# Shaping a minibinder against glycerate dehydrogenase

A leucine sits one residue from the C-terminus of the target, a glycerate dehydrogenase sequence from Pseudomonadota. Its nonpolar side chain stands out between an asparagine and a serine, and aromatic rings of the starting binder gather around it. From this tail, the site extends across a helix and a strand to loops bearing arginines.

Target sequence: MRAVFVDCTRELQAVIERRRLVIPDNVDVKLGSPTAQELVELCANADAIFVEHTVIPPVVFDACPSVRAVVFMGTGAGTYIDMTDARRRGIRVATAPGYGDRAVAEHAFALMFAAARSIARMDREIRTGAWLPRGGLQLGGRKVAVIGLGGIGTAFAHLARSIGMNVCAWNRTPRAIDGFVEDIDEALANADVVSVHLALNAETAGLIDRRRLKLPAPGYILVNTARAEIVDQDAMLAFLGEGFIGHAGLDVFPQEPLPRENAYRKLDNVTLTAHAAYMTDDAYEELWRRTLAAFDELRLSATASPVPSNLS

The starting design is a minibinder of 63 residues with three helices: GEYTLVELMVNYEYLAEYLMENYDGFTEEDFEEFFDILEEYADEKGNGTVSEEKFEELFKEFI

In silico complex, binder last:
Amino acid sequence: MRAVFVDCTRELQAVIERRRLVIPDNVDVKLGSPTAQELVELCANADAIFVEHTVIPPVVFDACPSVRAVVFMGTGAGTYIDMTDARRRGIRVATAPGYGDRAVAEHAFALMFAAARSIARMDREIRTGAWLPRGGLQLGGRKVAVIGLGGIGTAFAHLARSIGMNVCAWNRTPRAIDGFVEDIDEALANADVVSVHLALNAETAGLIDRRRLKLPAPGYILVNTARAEIVDQDAMLAFLGEGFIGHAGLDVFPQEPLPRENAYRKLDNVTLTAHAAYMTDDAYEELWRRTLAAFDELRLSATASPVPSNLS
Amino acid sequence: GEYTLVELMVNYEYLAEYLMENYDGFTEEDFEEFFDILEEYADEKGNGTVSEEKFEELFKEFI
């Protein structure tokens, strides 16, 4: 079984080289972001496709009948692959979830500290010729609301506790973690920091609305490394402008790349990163490891129906 | 039976779609969270695996 990685990024290629990661003899790695026509050429003799960010339309499977498997290098494969069509063709689609949980938790933690100490603002001011010392918030002993307790939120809660913060954590399904509360409003109430770690769906879109954005302590820090649409964007912008939200650390936006005219570009009390929270050497190495493990399992198994008998 | 984490990854989308079809209101995003629970269990208590019985137990607690 031969695989083609059709859309390797420069960042992942650099990690493979820097960490001397193995590229198996039966795996071809291609740098770029191919079109559908280029995918047909790349996959002409492939048994499996590795894909990180490229849409694979059904016409590619029509033109490449040797393809029996896809390894999607992340989550949310359904936005890139027609899953119903893949199933109809007998094409197996594997995923590599969870590879970046620690990287994202650390990034949220970095945004929290950069916000607390105005690091990005003072760096920007010094580079433009100013010398404006700015006071900050010391975080030990402060309340942090951790909203969402998947792998990322749980890792963030552990980091926050390790520096002496008071963690109040909420999740739709209860979790066995110190500081868990059943009511999201209780988690938010008088928090000095709010960190968002929820998946986006119909129930979480706008979950942190205008009312909930007012529950934390005046001047609080809001961190979002999850999805922008979980938070009411108009309300957040208003409260940043008023100073009720003291500072926001944001890795995610309703439109990416962030438009030139976007209001966030004009605020001094935000710290902005370019949807990069997952981008570390360790996360990329883990992603590569999980991708190769999934490929090896697909080679060894013809068909699987893994549903537990008591749920079927 | 028992499932390795790699077997769960290979069958990720199939499992997600099965559960979405059979449990009203269950989303792909719910499965992402449930998968995190499975991984945590496998790593901490399951020696790299999740038994069929434990999978069912964790799922029933999740929903």

None of these binders has been made or assayed, so all structures and binding effects are predictions. Each variant is built on the best design so far, called the current lead, and compared with it. Substitutions always refer to the binder.

## 1. E7S

Binder E7, in helix 1, lies against target E297, bringing negative charges together. Replacing it with serine is predicted to be neutral, and the starting design remains the current lead. S7 makes no lasting contact with the target, so any relief from repulsion may be offset by lost packing.

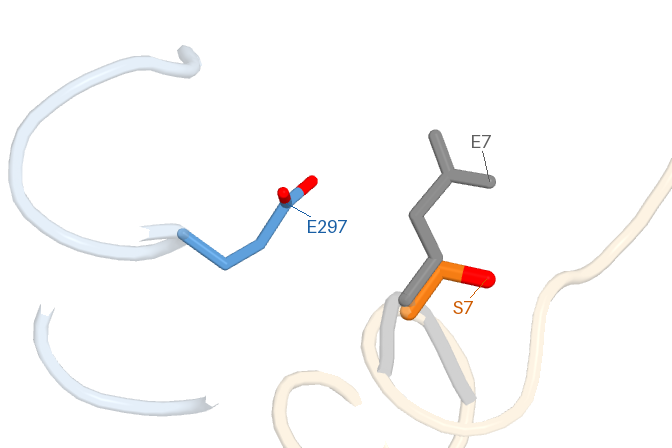
E7S beside target E297, with the old side chain in gray, the new one in orange and the target in blue. Dashes in these pictures mark polar contacts in a single prediction; a bond that most other predictions lack is treated as absent in the text.

## 2. Y23F

Y23, in a binder loop, only grazes target L311, and phenylalanine removes its hydroxyl. The modelled interface is about as good as before, so the substitution is set aside. F23 settles against the leucine and binder D36 gains packing with target G151, but the salt bridge from binder E40 to target R175 disappears. These changes may cancel.

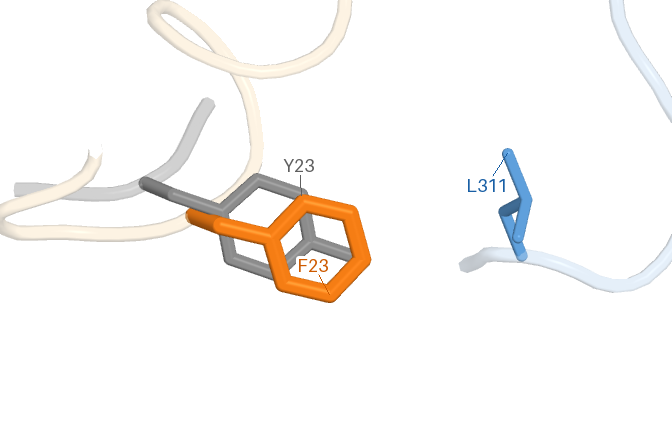
Y23F next to target L311.

## 3. L15I

In helix 1, binder L15 rests on P306 and V307 of the target's tail. Isoleucine, which branches closer to the backbone, makes no appreciable computed difference and is not kept. I15 merely brushes target P306, and binder Y3, E32 and E40 also lose interactions. The contacts do not explain why these losses cost so little.

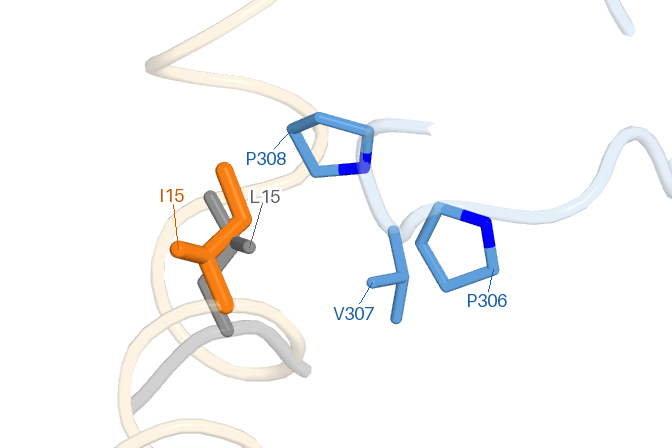
L15I with target P306, V307 and P308.

## 4. F62Y

This variant adds a hydroxyl to binder F62, which leans on target T173 from helix 3. The predicted effect is negligible, and phenylalanine stays. A backbone hydrogen bond to the threonine replaces the packing, while binder E7 and E29 lose contacts. One modest interaction appears to stand in for another.

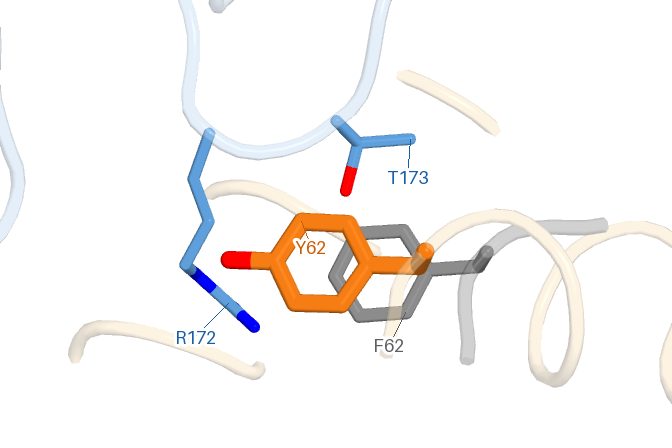
F62Y near target R172 and T173.

## 5. N11Y, E29R, D30K and E39G

Binder N11, in helix 1, touches target P306. In helix 2, binder E29 meets target A199 and N201, while binder D30 and E39 form salt bridges with target R172 and R290, respectively. The combination is computed to be strongly unfavorable and is discarded.

The binder can no longer be placed reliably on the target, so its new contacts are unknown. Plausibly, removing acids and adding positive charges suits an arginine-rich surface poorly. Glycine may also destabilize the helix, and tyrosine may crowd the tail, but no single substitution can be blamed.

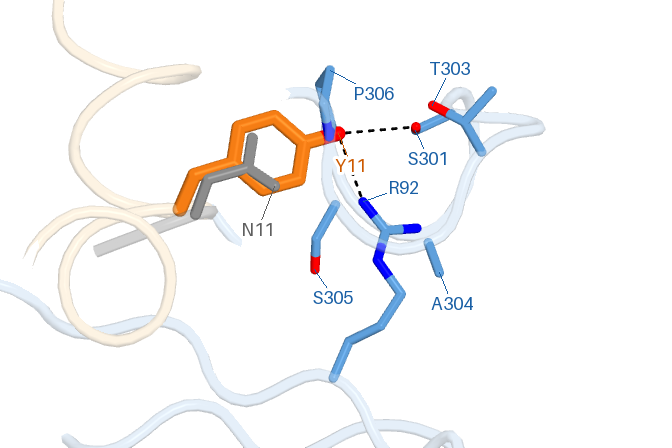
N11Y among target R92, A304, S305 and P306.

## 6. E29L

Binder E29, lying against target A199 and N201, now changes alone to leucine. The modelled interface deteriorates, and the current lead stands. L29 contacts target R172 instead, and binder E32 loses its packing with target T75. A nonpolar side chain may be a poor match for this largely polar edge of the site.

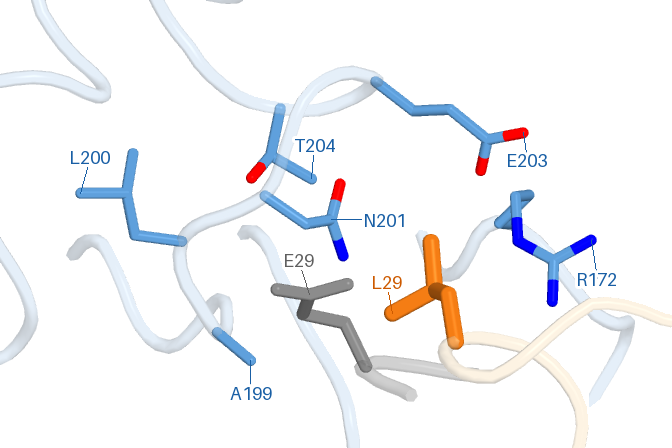
E29L with target R172, A199, L200 and N201.

## 7. E13Y

From helix 1, binder E13 reaches target A77, M83 and T95. Tyrosine here is predicted to be beneficial, and this variant becomes the current lead.

Y13 keeps those neighbors, extends to target V93 and forms a hydrogen bond with the backbone of target A77. The patch is mostly nonpolar, so it probably accommodates a ring better than a carboxylate, which is costly to strip of water. Tyrosine also offers a polar tip for the backbone. The gain comes even though binder E29 draws away from target A199 and N201.

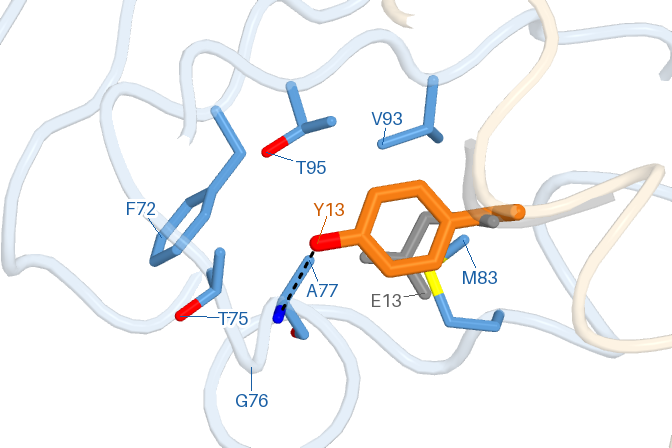
E13Y among target A77, M83, V93 and T95.

## 8. E29Q

Binder E29 now only skims target A199 and N201. Glutamine, similar in size but uncharged, is computed to be neutral and is not adopted. Q29 makes the same faint contacts, and binder N11 loses a hydrogen bond to target S305. Taken with E29L, this suggests that polarity matters more than charge here, although the two were tried on different leads.

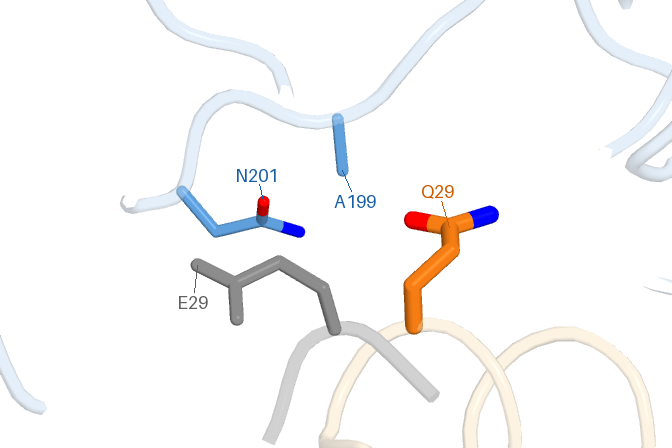
E29Q beside target A199 and N201.

## 9. V6A, L15I, E52D and E56A

In helix 1, binder V6 touches target A293 and E297, and binder L15 touches target V307. In helix 3, binder E52 rests on target P308, while binder E56 lies along target P308, N310 and L311 and hydrogen-bonds to the asparagine. The predicted effect is positive, and all four substitutions pass into the current lead.

A6 keeps the valine's partners, whereas I15 has no persistent contact. D52 stays on target P308 and adds a backbone hydrogen bond to target N310, against which A56 packs without the former hydrogen bonds. Binder M9 and Y14 gain contacts with target T95 and P306, respectively, while binder Y18 loses its hold on the tail's tip. Shorter side chains may let the helices seat more comfortably, but the credit cannot be divided.

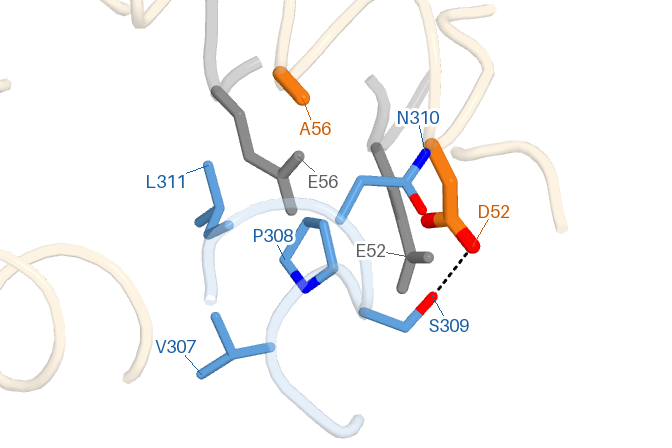
E56A and E52D along target V307 to L311.

## 10. E7D, E21N, Y23I and F59H

Binder E7 still abuts target E297, while binder E21, further along helix 1, has no regular partner. Target L311 has a backbone hydrogen bond with binder Y23 and packs with binder F59 of helix 3. Together the substitutions are predicted to be deleterious, and none is kept.

D7 retains the charge repulsion without the packing, N21 remains unengaged, and I23 gives up the hydrogen bond. H59 still meets the leucine, but with a more polar ring. Binder M9 also loses target P97, and binder E39 approaches the like-charged target D101. A poorer setting for the leucine is one possible cause among several.

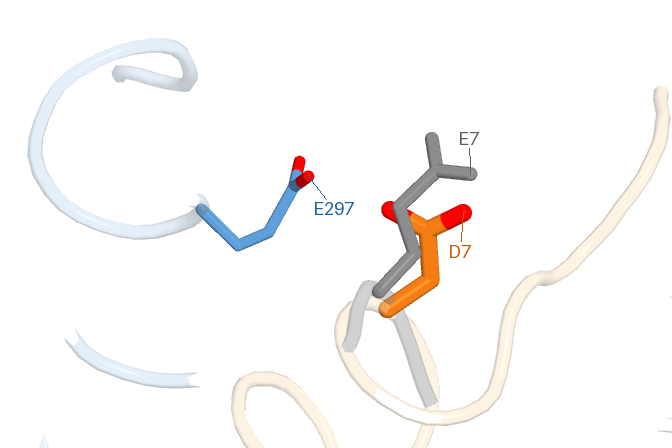
E7D next to target E297.

## 11. Y14E

The ring of binder Y14, in helix 1, lies along target A304 to V307. With glutamate in its place, the modelled interface neither improves nor deteriorates, and tyrosine is retained. E14 has no stable target contact, which suggests that the ring contributes less than its broad footprint implies.

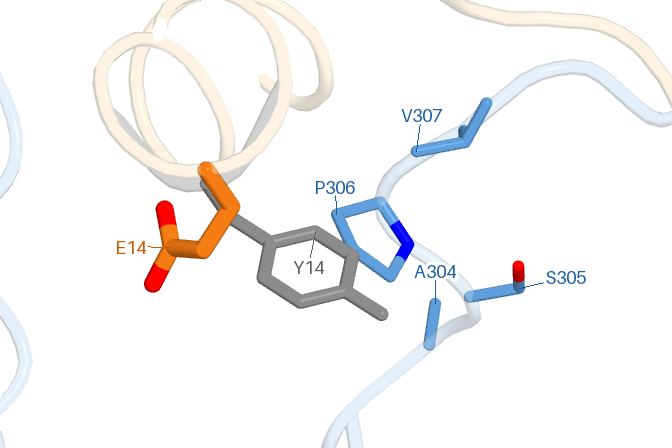
Y14E with target A304, S305, P306 and V307.

## 12. E7S

Serine again replaces binder E7, which in the current lead still presses against the like-charged target E297. This time the substitution is computed to be favorable, and it is carried forward.

S7 stays in contact with the glutamate, as it does not in variant 1. It may therefore remove the repulsion while preserving the fit, perhaps helped by intervening changes such as the adjacent V6A. Meanwhile, binder Y14 loses target P306, and binder D52 loses its hydrogen bond to target N310. The value of a substitution can depend on its background.

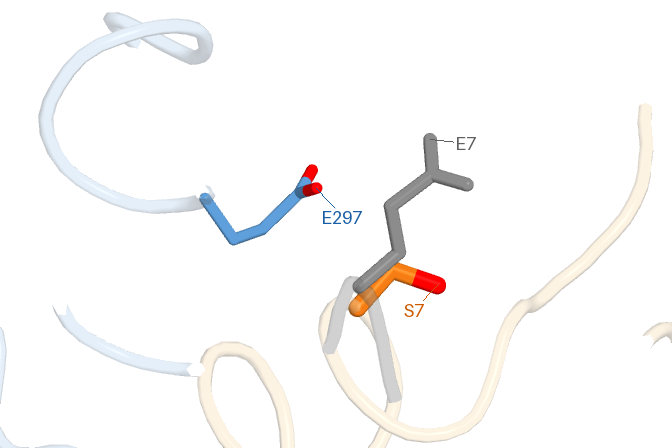
E7S alongside target E297.

## 13. Y3E

Y3, in the binder's N-terminal loop, hydrogen-bonds to the backbone of target P306 and rests on target P308. The predicted effect of glutamate is negative, so the current lead is unchanged. E3 holds neither contact, and binder N11 and Y14 lose interactions around target A304 and S305, although binder Y18 gains target L311. Aromatic rings pack well against proline, and this one may help position the tail.

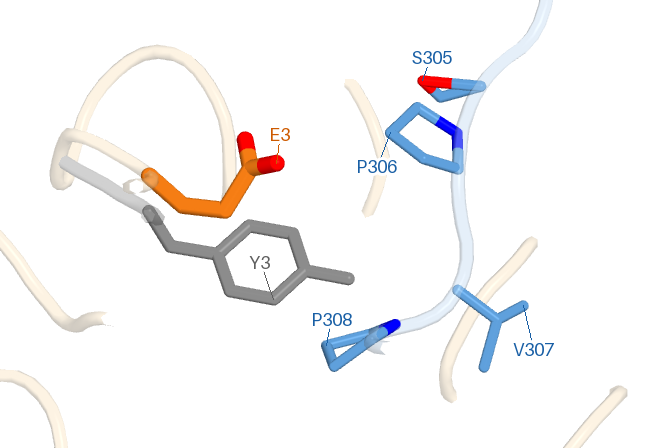
Y3E near target S305, P306, V307 and P308.

## 14. Y14E

Binder Y14, now touching target A304 and V307, is again exchanged for glutamate. The change is predicted to be neutral and is dropped. E14 just grazes target V307, while binder N11 trades contact with target A304 for a hydrogen bond to target R92, and binder Y18 reaches target L311. The ring thus appears dispensable in both backgrounds.

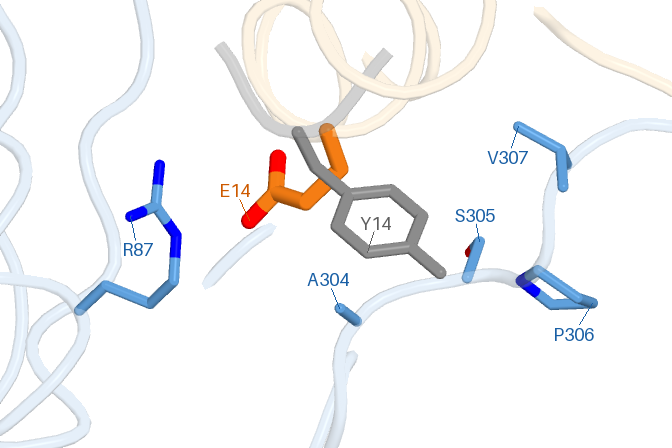
Y14E with target R87 and A304 to V307.

## 15. A42I

Binder A42, in helix 2, has no sustained contact with the target. The bulkier isoleucine leaves predicted binding about the same, and alanine stays. I42 finds no partner either, so the added nonpolar surface presumably has nothing on the target to cover.

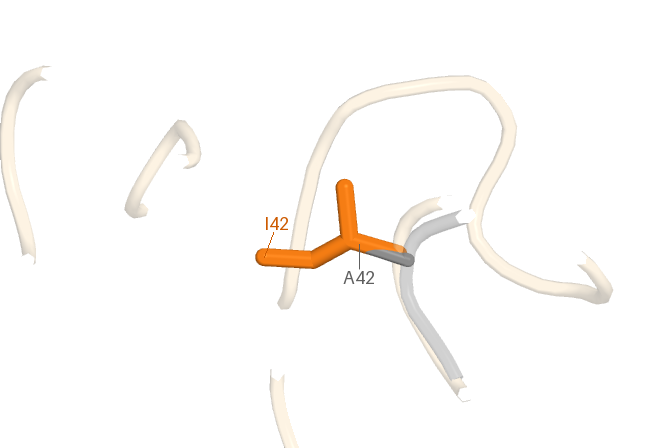
A42I, with no target residue near enough to be drawn.

## 16. Y3F

Phenylalanine removes only the hydroxyl from binder Y3, which contacts target P308 and the backbone of target P306. The modelled interface holds level, and the current lead is retained. F3 loses the hydrogen bond but stays on target P308, while binder N11 and Y14 slip off target A304. Set beside Y3E, this points to the ring as the useful part of the tyrosine.

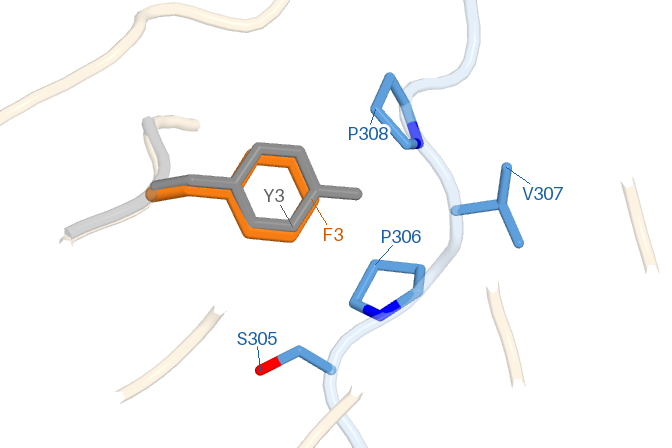
Y3F beside target S305, P306, V307 and P308.

## 17. Y3F, Y23F, E33Q and K60F

Binder Y3 and Y23 hydrogen-bond to the target backbone at P306 and L311, respectively. Binder E33, in helix 2, hydrogen-bonds to target N171, and binder K60, in helix 3, has no consistent partner. The set is computed to be neutral and is not taken up.

Both backbone hydrogen bonds vanish, though F3 keeps target P308. Q33 preserves the bond to target N171 and adds contact with target G150. F23 leaves target L311 as F60 arrives there. Gains may balance losses, or each may simply be small.

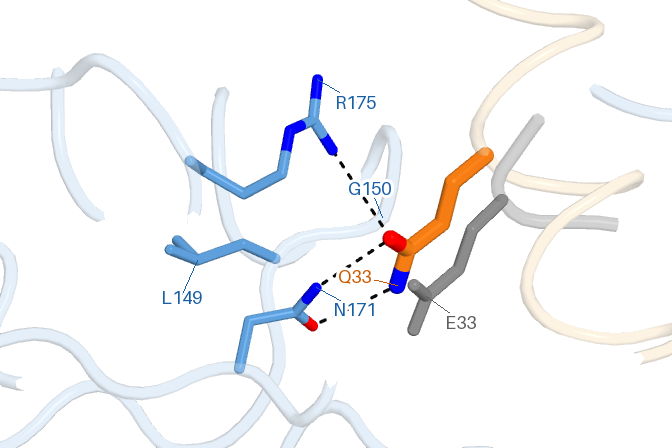
E33Q among target L149, G150, N171 and R175.

## The final design

The overall best is variant 12, which carries V6A, E7S, E13Y, L15I, E52D and E56A. It is computed to be far more favorable than the starting design, and its interface is modelled with confidence.

Final sequence: GEYTLASLMVNYYYIAEYLMENYDGFTEEDFEEFFDILEEYADEKGNGTVSDEKFAELFKEFI

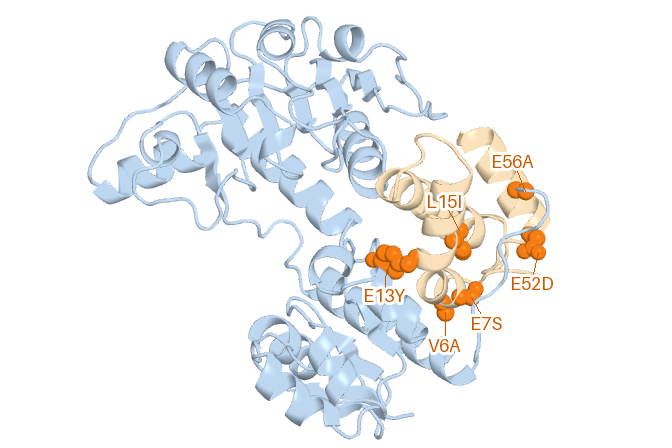
The final complex, with the target in pale blue, the binder in pale orange and side chains that differ from the start as orange spheres.

## What this target wants from a binder

The clearest predicted preferences lie in binder helix 1. Position 13 favors tyrosine over glutamate for the patch of target A77, M83, V93 and T95. Position 7 favors a small, uncharged serine opposite target E297, though only in the later background. Binder M9, V10 and Y12 supply further packing, and M9 bonds backbone to backbone with target T95, but these positions are never varied.

Along the target's tail, the predictions favor an aromatic ring at binder position 3 against target P308, with the hydroxyl optional. Binder F55, A56 and F59 give target L311 nonpolar surroundings. Shorter side chains at binder positions 6, 52 and 56 are supported only as a group with I15, while positions 14 and 42 tolerate the changes tried.

In binder helix 2, the models favor keeping the acids D30 and E39 opposite target R172 and R290, although that evidence comes from a combined variant. Position 29 accepts glutamate or glutamine. The predictions argue against leucine at position 29, glutamate at position 3 and, more tentatively, positive charges facing the target's arginines.